Fitting an antibody to an ASCH domain-containing protein

How does an antibody grip a surface that is both charged and greasy? This site on an ASCH domain-containing protein mixes arginines and lysines with tryptophans and prolines. Even a single arginine offers two kinds of chemistry, a charged tip and a hydrocarbon stem.

The target sequence is: MKALSIMQPWAWLIVNGHKAIENRNWRCHYRGPVLIHAGKKVDTWARADLWRGRHPVTGAPIALDLPDAFDRGGIVGEAEIVDCVERSDDPWFVGRFGIVLRNARPLPFRPCKGALGFFEPKFEEA

The starting antibody Fv is: VH: QVQLVQSGAEVKKPGSSVKVSCKASGGSFSDSIISWVRQAPGQGLEYLGWILPELDLAKYNEKFKGRVTITADKSTSTAYMELSSLRSEDTAVYYCAREKGAFPYAKGPFAYWGQGTMVTVSS VL: DVVMTQSPLSLPVTLGQPASISCRSSQSLSEDDSEPLLYWFQQRPGQSPRRLIYKVSERDSGVPDRFSGSGSGTDFTLKISRVEAEDVGVYYCMQLGEKTSTFGQGTKLEIK

Structure prediction before any mutation:
């Protein structure tokens, strides 16, 4: 199953249904199920904004029930890619292309390495 | 164009309370974090807490939790910091400071400072 | 809590010469290559603090280019390439955590 690596806190926002668009500088042709991988690098400004009740794109107040710490370096959820747009009024859309996601849900954290673009995750044996 | 104007100096007795005001002008008040910092004479800066007025969301330095209350009045664009059970070591200049935006304009907190309010606690 | 330690605490400098102020945190501010939320402030005598540097190295609007910030992990530095008379004051570093902020104890810059 394909996975897509996303920095925290953005991965958390996606899998918990707060953000339905992933910004990229490339056009996505894939449609179907995708695993959401949380990268090891964190967007520290976005994390600080969310903790302080701020929408990290618009700056507007946003009240979320945030975890004490974001999971990093593994699978955090799943979603379905249904579209890729170049224009959107979605406040989360800021990139050249927006990958539109639906049916996002969190999954139990499962460590694995990430990669650029789409990749097939490789897990250690349980 | 953002300006923060604080209330005047105060002299207080130990055991009493003080409430310092910080009136903001320029920019949007309700969706900007106002932080509070103090500076004892000849000493450094010490963080007290912040408020986001739109959500009535305030967080405090644990050192002061239980003694500090930070509030905001959106209709007057004014934030308040109240410190109770005053003692001599609370003698300081109290500053408010306002942030400058979030991502993508995220230069972060303490971008604009008030002029300071001297609070003297003496017996 | 993260403790911020500055050195030196007193820094006499000859006009026109460089100055360097160190700031060390008790915990790394670079979590797995995360960008540190590290700031520098200047407080001239009798004035409110003024933000100089945000995000380790970014100068605020109106801050002269003789001021520069650098560092990562636990070690951060503010440099002034050529000290001018107007640079006299106390300099503070600060880390912005998710739940709390802490300042260094300050470095008093003087012209000798």
């Amino acid at each position: 199953m394909k996975a897509l690596s996303i920095m925290q806190p953005w991965a958390w926002l996606i899998v918990n249904g707060h953000k339905a668009i992933e910004n990229r500088n490339w056009r996505c042709h894939y449609r179907g199920p995708v695993l959401i991988h949380a990268g090891k690098k964190v967007d520290t400004w976005a994390r600080a904004d969310l903790w302080r009740g701020r929408h990290p794109v618009t700056g507007a107040p946003i009240a979320l029930d945030l975890p004490d710490a974001f999971d990093r370096g593994g699978i955090v959820g799943e979603a379905e890619i249904v579209d890729c747009v170049e224009r959107s009024d979605d406040p989360w859309f800021v990139g050249r292309f927006g990958i539109v996601l639906r049916n996002a849900r969190p999954l139990p954290f499962r460590p694995c390495k990430g990669a650029l673009g789409f990749f097939e995750p490789k897990f250690e044996e349980a | 164009q953002v300006q923060l104007v604080q209330s005047g100096a105060e002299v207080k007795k130990p055991g009493s309370s003080v409430k310092v005001s910080c009136k903001a002008s320029g920019g949007s008040f309700s969706d900007s974090i106002i932080s509070w910092v103090r500076q004892a004479p000849g000493q450094g800066l010490e963080y007290l807490g912040w408020i986001l007025p739109e959500l009535d969301l305030a967080k405090y330095n644990e050192k002061f939790k239980g003694r500090v209350t930070i509030t905001a009045d959106k209709s007057t664009s004014t934030a308040y910091m109240e410190l109770s059970s005053l003692r001599s070591e609370d003698t300081a200049v109290y500053y408010c400071a306002r942030e400058k935006g979030a991502f993508p304009y995220a230069k972060g907190p303490f971008a604009y400072w008030g002029q300071g309010t001297m609070v003297t606690v003496s017996s | 809590d993260v403790v911020m330690t500055q050195s030196p605490l007193s820094l006499p400098v000859t006009l026109g010469q460089p100055a360097s102020i160190s700031c060390r945190s008790s915990q790394s501010l670079s979590e797995d290559d995360s960008e540190p939320l590290l700031y520098w402030f200047q407080q001239r005598p009798g004035q409110s603090p003024r933000r100089l540097i945000y995000k380790v190295s970014e100068r605020d609007s109106g801050v002269p280019d003789r001021f520069s910030g650098s560092g990562s992990g636990t070690d951060f530095t503010l440099k002034i390439s050529r000290v001018e008379a107007e640079d006299v004051g106390v300099y503070y570093c600060m880390q912005l955590g998710e739940k709390t902020s802490t300042f260094g104890q300050g470095t008093k810059l003087e012209i000798k």

Binder residues are marked heavy or light and numbered sequentially along each chain. Every structure and outcome here is a computed prediction, and none is a laboratory measurement. Each variant is compared with the running best, initially the starting design.

What does heavy L55V do to binding strength? Predicted strength falls. This CDR-H2 leucine rests against target G53, P61 and A63, and with valine the binder cannot be placed reliably. The shorter, branched side chain probably fails to span that patch.

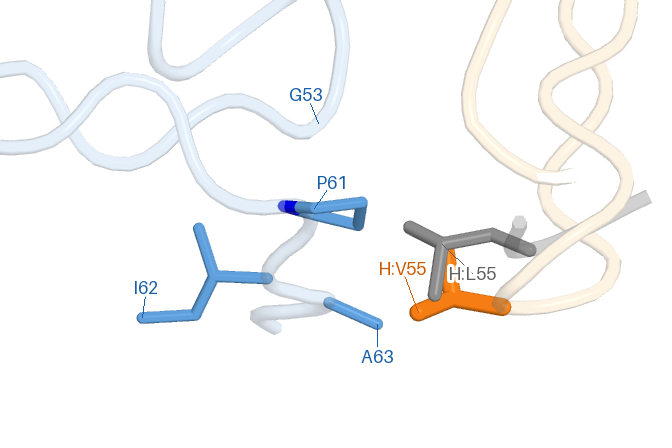
Heavy L55V is shown near target G53, P61, I62 and A63, with the old side chain gray, the new one orange and target residues blue. Dashes in these pictures mark polar contacts in a single prediction; the text follows the consensus of the predictions, so the two can differ.

Is heavy E99W likely to reinforce the interaction? No, it is predicted to undermine it severely. The CDR-H3 glutamate forms salt bridges with target R52 and R54, while the variant has no dependable bound arrangement. Lost charge and added bulk could both contribute.

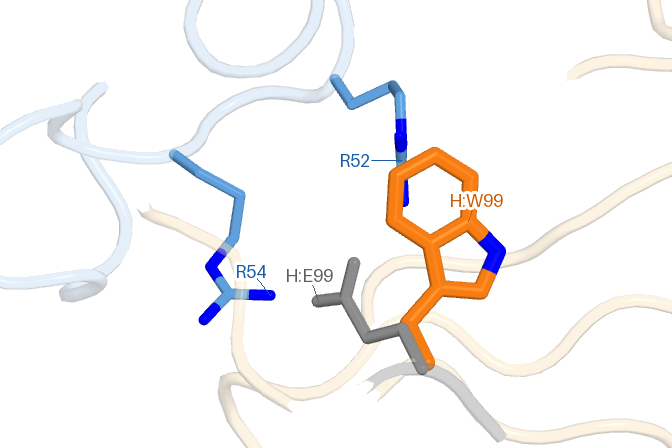
Heavy E99W is laid onto the earlier design's pose beside target R52 and R54.

Would light D32Y make the binder better? Probably not; it looks about the same. In CDR-L1, aspartate's salt bridge to target R72 gives way to a tyrosine that lies against K40, K41 and R72 and hydrogen bonds to R72. Light E31 also loses its bridge to target R47, so gains and losses may cancel.

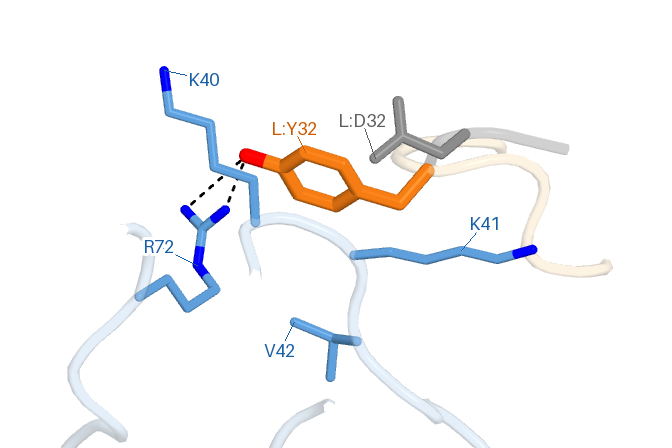
Light D32Y appears with target K40, K41, V42 and R72, the old binder laid onto the new pose.

What is the verdict on light E35L? The prediction is neutral. A backbone hydrogen bond from this CDR-L1 position shifts from target T44 to W45, and heavy Y105 gains contact with target A48. Such a bond need not involve the acidic side chain, which may explain the tolerance.

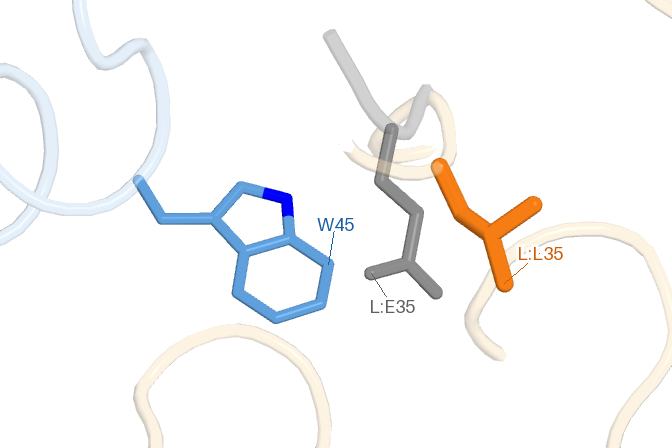
Light E35L appears beside target W45, with the old binder laid onto the new pose.

How does heavy P104E affect binding strength? Computed strength decreases. The CDR-H3 proline only grazes target V57, yet the glutamate variant cannot be positioned with confidence. So faint a contact explains little; perhaps proline's rigid ring helps shape the loop.

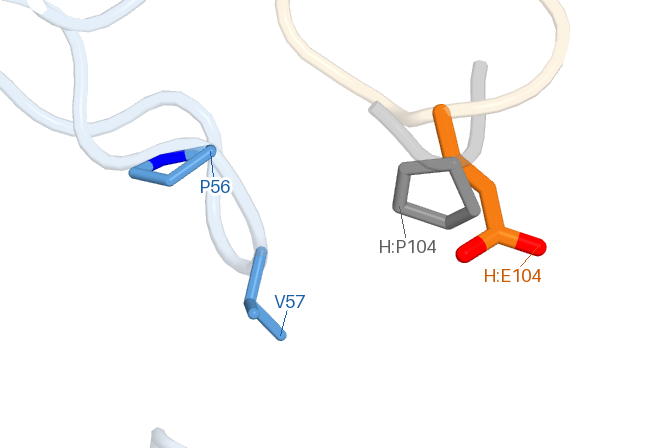
Heavy P104E is laid onto the earlier design's pose near target P56 and V57.

Should we expect heavy G108E to strengthen the interaction? No, it is predicted to weaken it greatly. This CDR-H3 glycine just brushes target W45, and the variant yields no trustworthy placement. There may be no room for a side chain, or the loop may need glycine's backbone freedom.

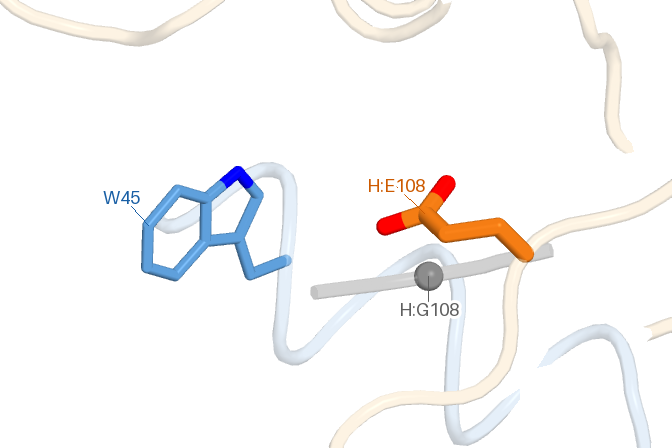
Heavy G108E is shown with target W45.

Would heavy I33E improve the binder? Probably not; it looks essentially unchanged. The CDR-H1 isoleucine leans on target R52, whereas glutamate forms a salt bridge with it, and light D32 gains contact with target K41. Charge pairing seems an even trade for the lost packing.

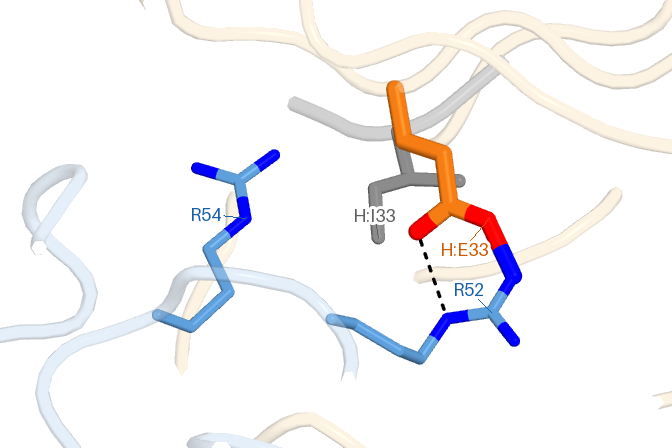
Heavy I33E is shown with target R52 and R54.

And the verdict on light S101T? It is predicted to be beneficial, and the variant becomes the running best. The CDR-L3 serine has no consistent target contact, while threonine just reaches R52. Light D32 gains contact with target K40, and light E31 loses its bridge to target R47. These contacts hardly explain the gain; the added methyl group may steady the loop.

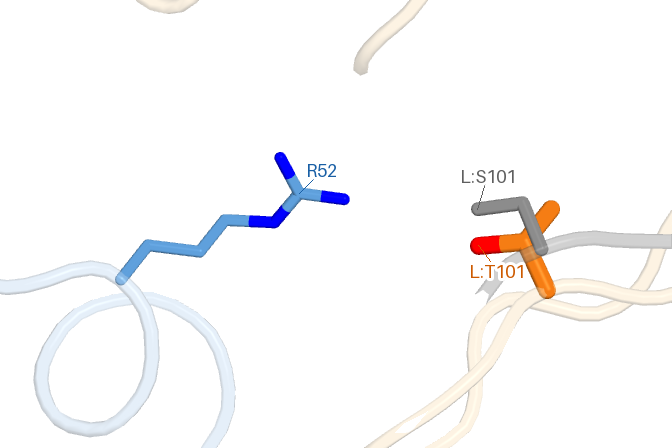
Light S101T is shown with target R52.

What happens to binding strength with light Y39W? Predicted strength increases, and the change joins light S101T in the running best. The CDR-L1 tyrosine only skims target W45, while tryptophan settles against it, plausibly because the larger ring fills a gap.

Elsewhere, heavy I33 gains contact with target R54 and heavy L52 with target P61, and the bridge from heavy E99 to target R52, seen at the start, is regained. Light E98 loses packing with target R47 and a backbone hydrogen bond to target W51, and light K99 also loses contact with that tryptophan.

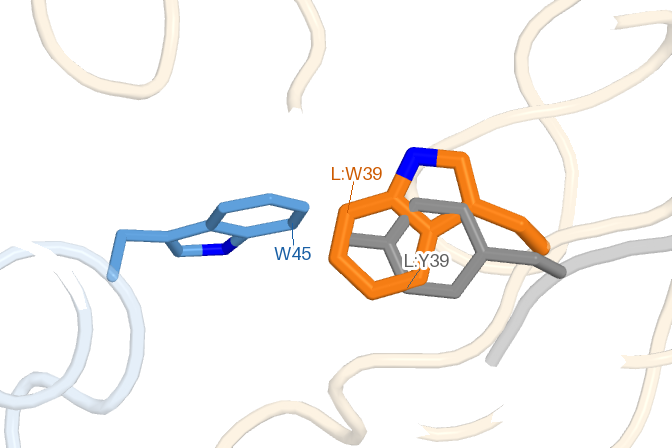
Light Y39W is shown with target W45.

Is light E31N likely to reinforce the interaction? No, it is predicted to undermine it. In the running best, this CDR-L1 glutamate again bridges to target R47, and to R72 as well. Neutral asparagine keeps no lasting contact, and light D32 slips from target K40. Negative charge appears useful beside these arginines.

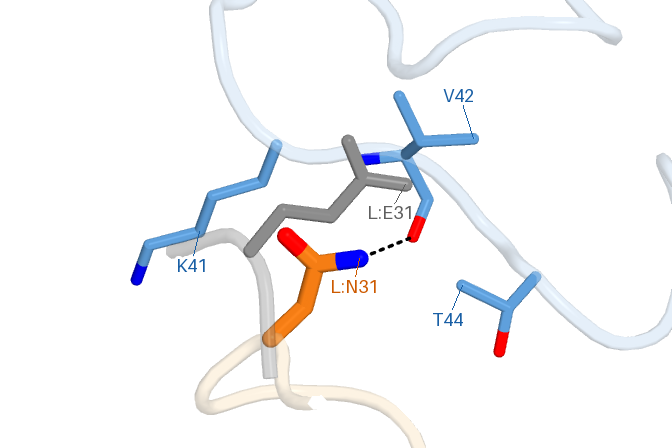
Light E31N appears with target K41, V42 and T44, the old binder laid onto the new pose.

Would heavy P109Q make a better binder? Probably not; it looks far worse. The CDR-H3 proline scarcely meets target R52, while glutamine presses against it, and heavy F103 gains contacts with target P56, V57 and T58. However, heavy D31 and L52 lose target P61, and heavy I33 loses target R54. Removing proline may rearrange the loop at its neighbors' expense.

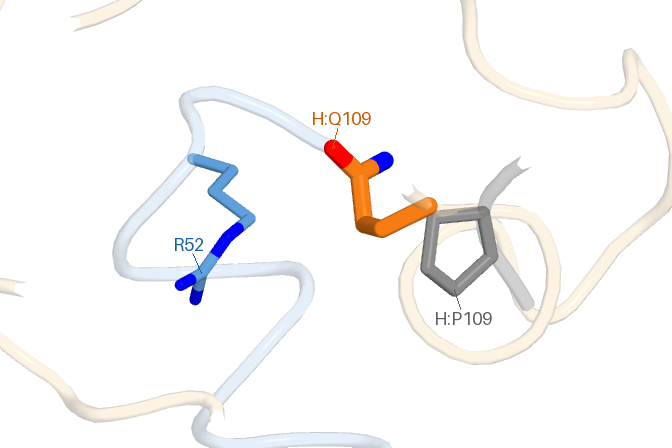
Heavy P109Q is shown with target R52.

How should we judge heavy K100F? It is predicted to be neutral. Lysine and phenylalanine at this CDR-H3 position both make only glancing contact with target R54, so the positive charge seems dispensable.

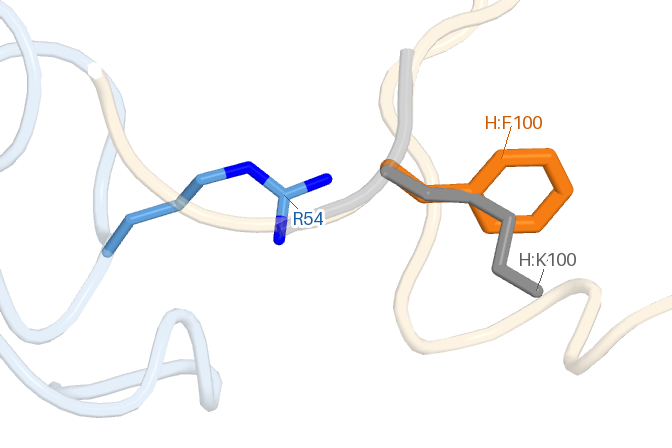
Heavy K100F is shown with target R54.

What does heavy K100Q do to binding strength? Modelled strength drops sharply. Glutamine gives up lysine's faint touch on target R54, heavy I33 also loses that arginine, and light D32 loses target K40. Charge loss cannot be the whole reason, since phenylalanine is tolerated. Perhaps the loop needs the nonpolar surface that a ring or lysine's long stem supplies.

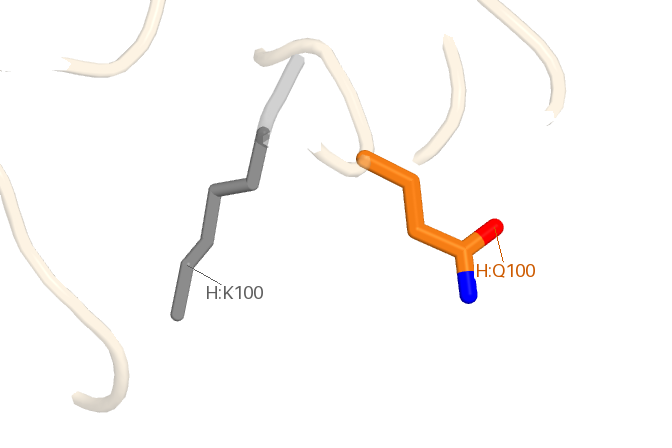
Heavy K100Q is shown with the old binder laid onto the new pose and no target residue close enough to draw.

Is heavy I33D likely to strengthen the interaction? No, it is predicted to weaken it greatly. Isoleucine's packing against target R52 and R54 becomes salt bridges to both, and light E98 gains a bridge to target R47, so the contacts alone do not explain the loss. Aspartate is shorter than the tolerated glutamate and may bury a charge while filling less space, though glutamate was tried in an earlier design.

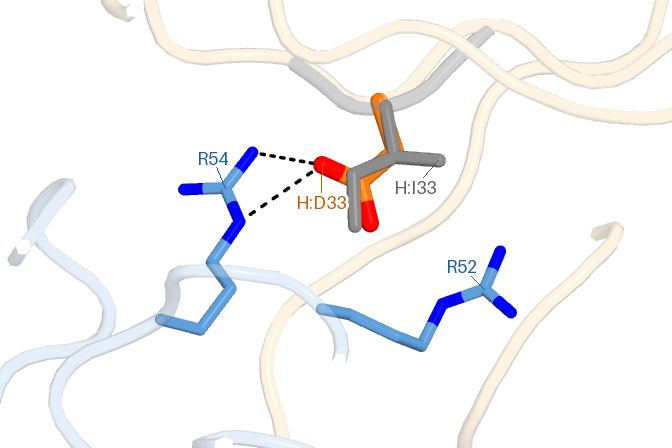
Heavy I33D is shown with target R52 and R54.

Would heavy F103K improve the binder? Probably not; it looks much the same. The CDR-H3 phenylalanine lies against target W45, A48 and D49, with a backbone hydrogen bond to D49. Lysine merely grazes target T58, and light E31 loses its bridge to target R72. The contacts do not explain why this costs so little.

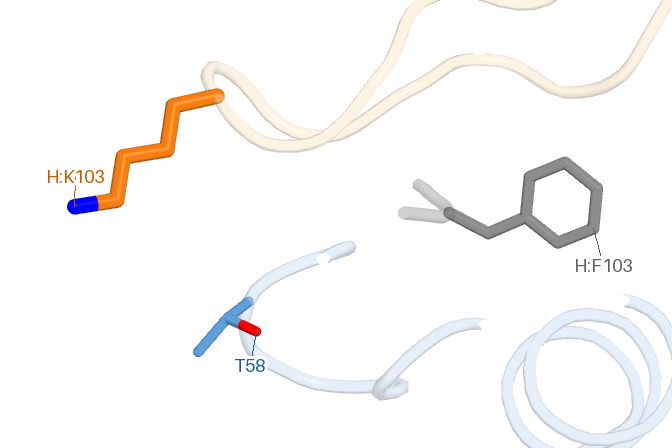
Heavy F103K appears beside target T58, with the old binder laid onto the new pose.

The overall best design carries light S101T and light Y39W. It is predicted to be far better than the start, with moderate confidence in its interface.

Its sequence is: VH: QVQLVQSGAEVKKPGSSVKVSCKASGGSFSDSIISWVRQAPGQGLEYLGWILPELDLAKYNEKFKGRVTITADKSTSTAYMELSSLRSEDTAVYYCAREKGAFPYAKGPFAYWGQGTMVTVSS VL: DVVMTQSPLSLPVTLGQPASISCRSSQSLSEDDSEPLLWWFQQRPGQSPRRLIYKVSERDSGVPDRFSGSGSGTDFTLKISRVEAEDVGVYYCMQLGEKTTTFGQGTKLEIK

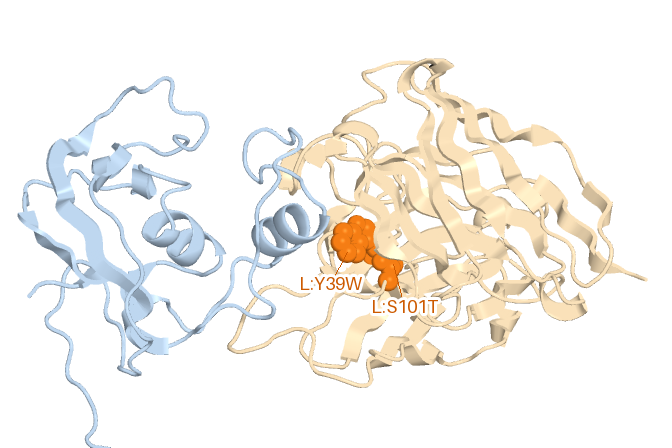
The whole final complex shows the target pale blue, the binder pale orange and the side chains that differ from the start as orange spheres.

What, then, does this target want? The predictions favor tryptophan at light 39 against target W45, threonine at light 101 near target R52, and leucine at heavy 55 across target G53, P61 and A63. They favor glutamate at heavy 99 for target R52, and at light 31 for target R47 and R72. Arginines also welcome nonpolar packing: isoleucine suits heavy 33, where glutamate brings no gain and aspartate is best avoided.

In heavy CDR-H3, the predictions favor keeping P104, G108 and P109, with lysine or phenylalanine rather than glutamine at 100, although all four positions hardly touch the target. They disfavor trading that loop's apparent structural supports for extra contacts.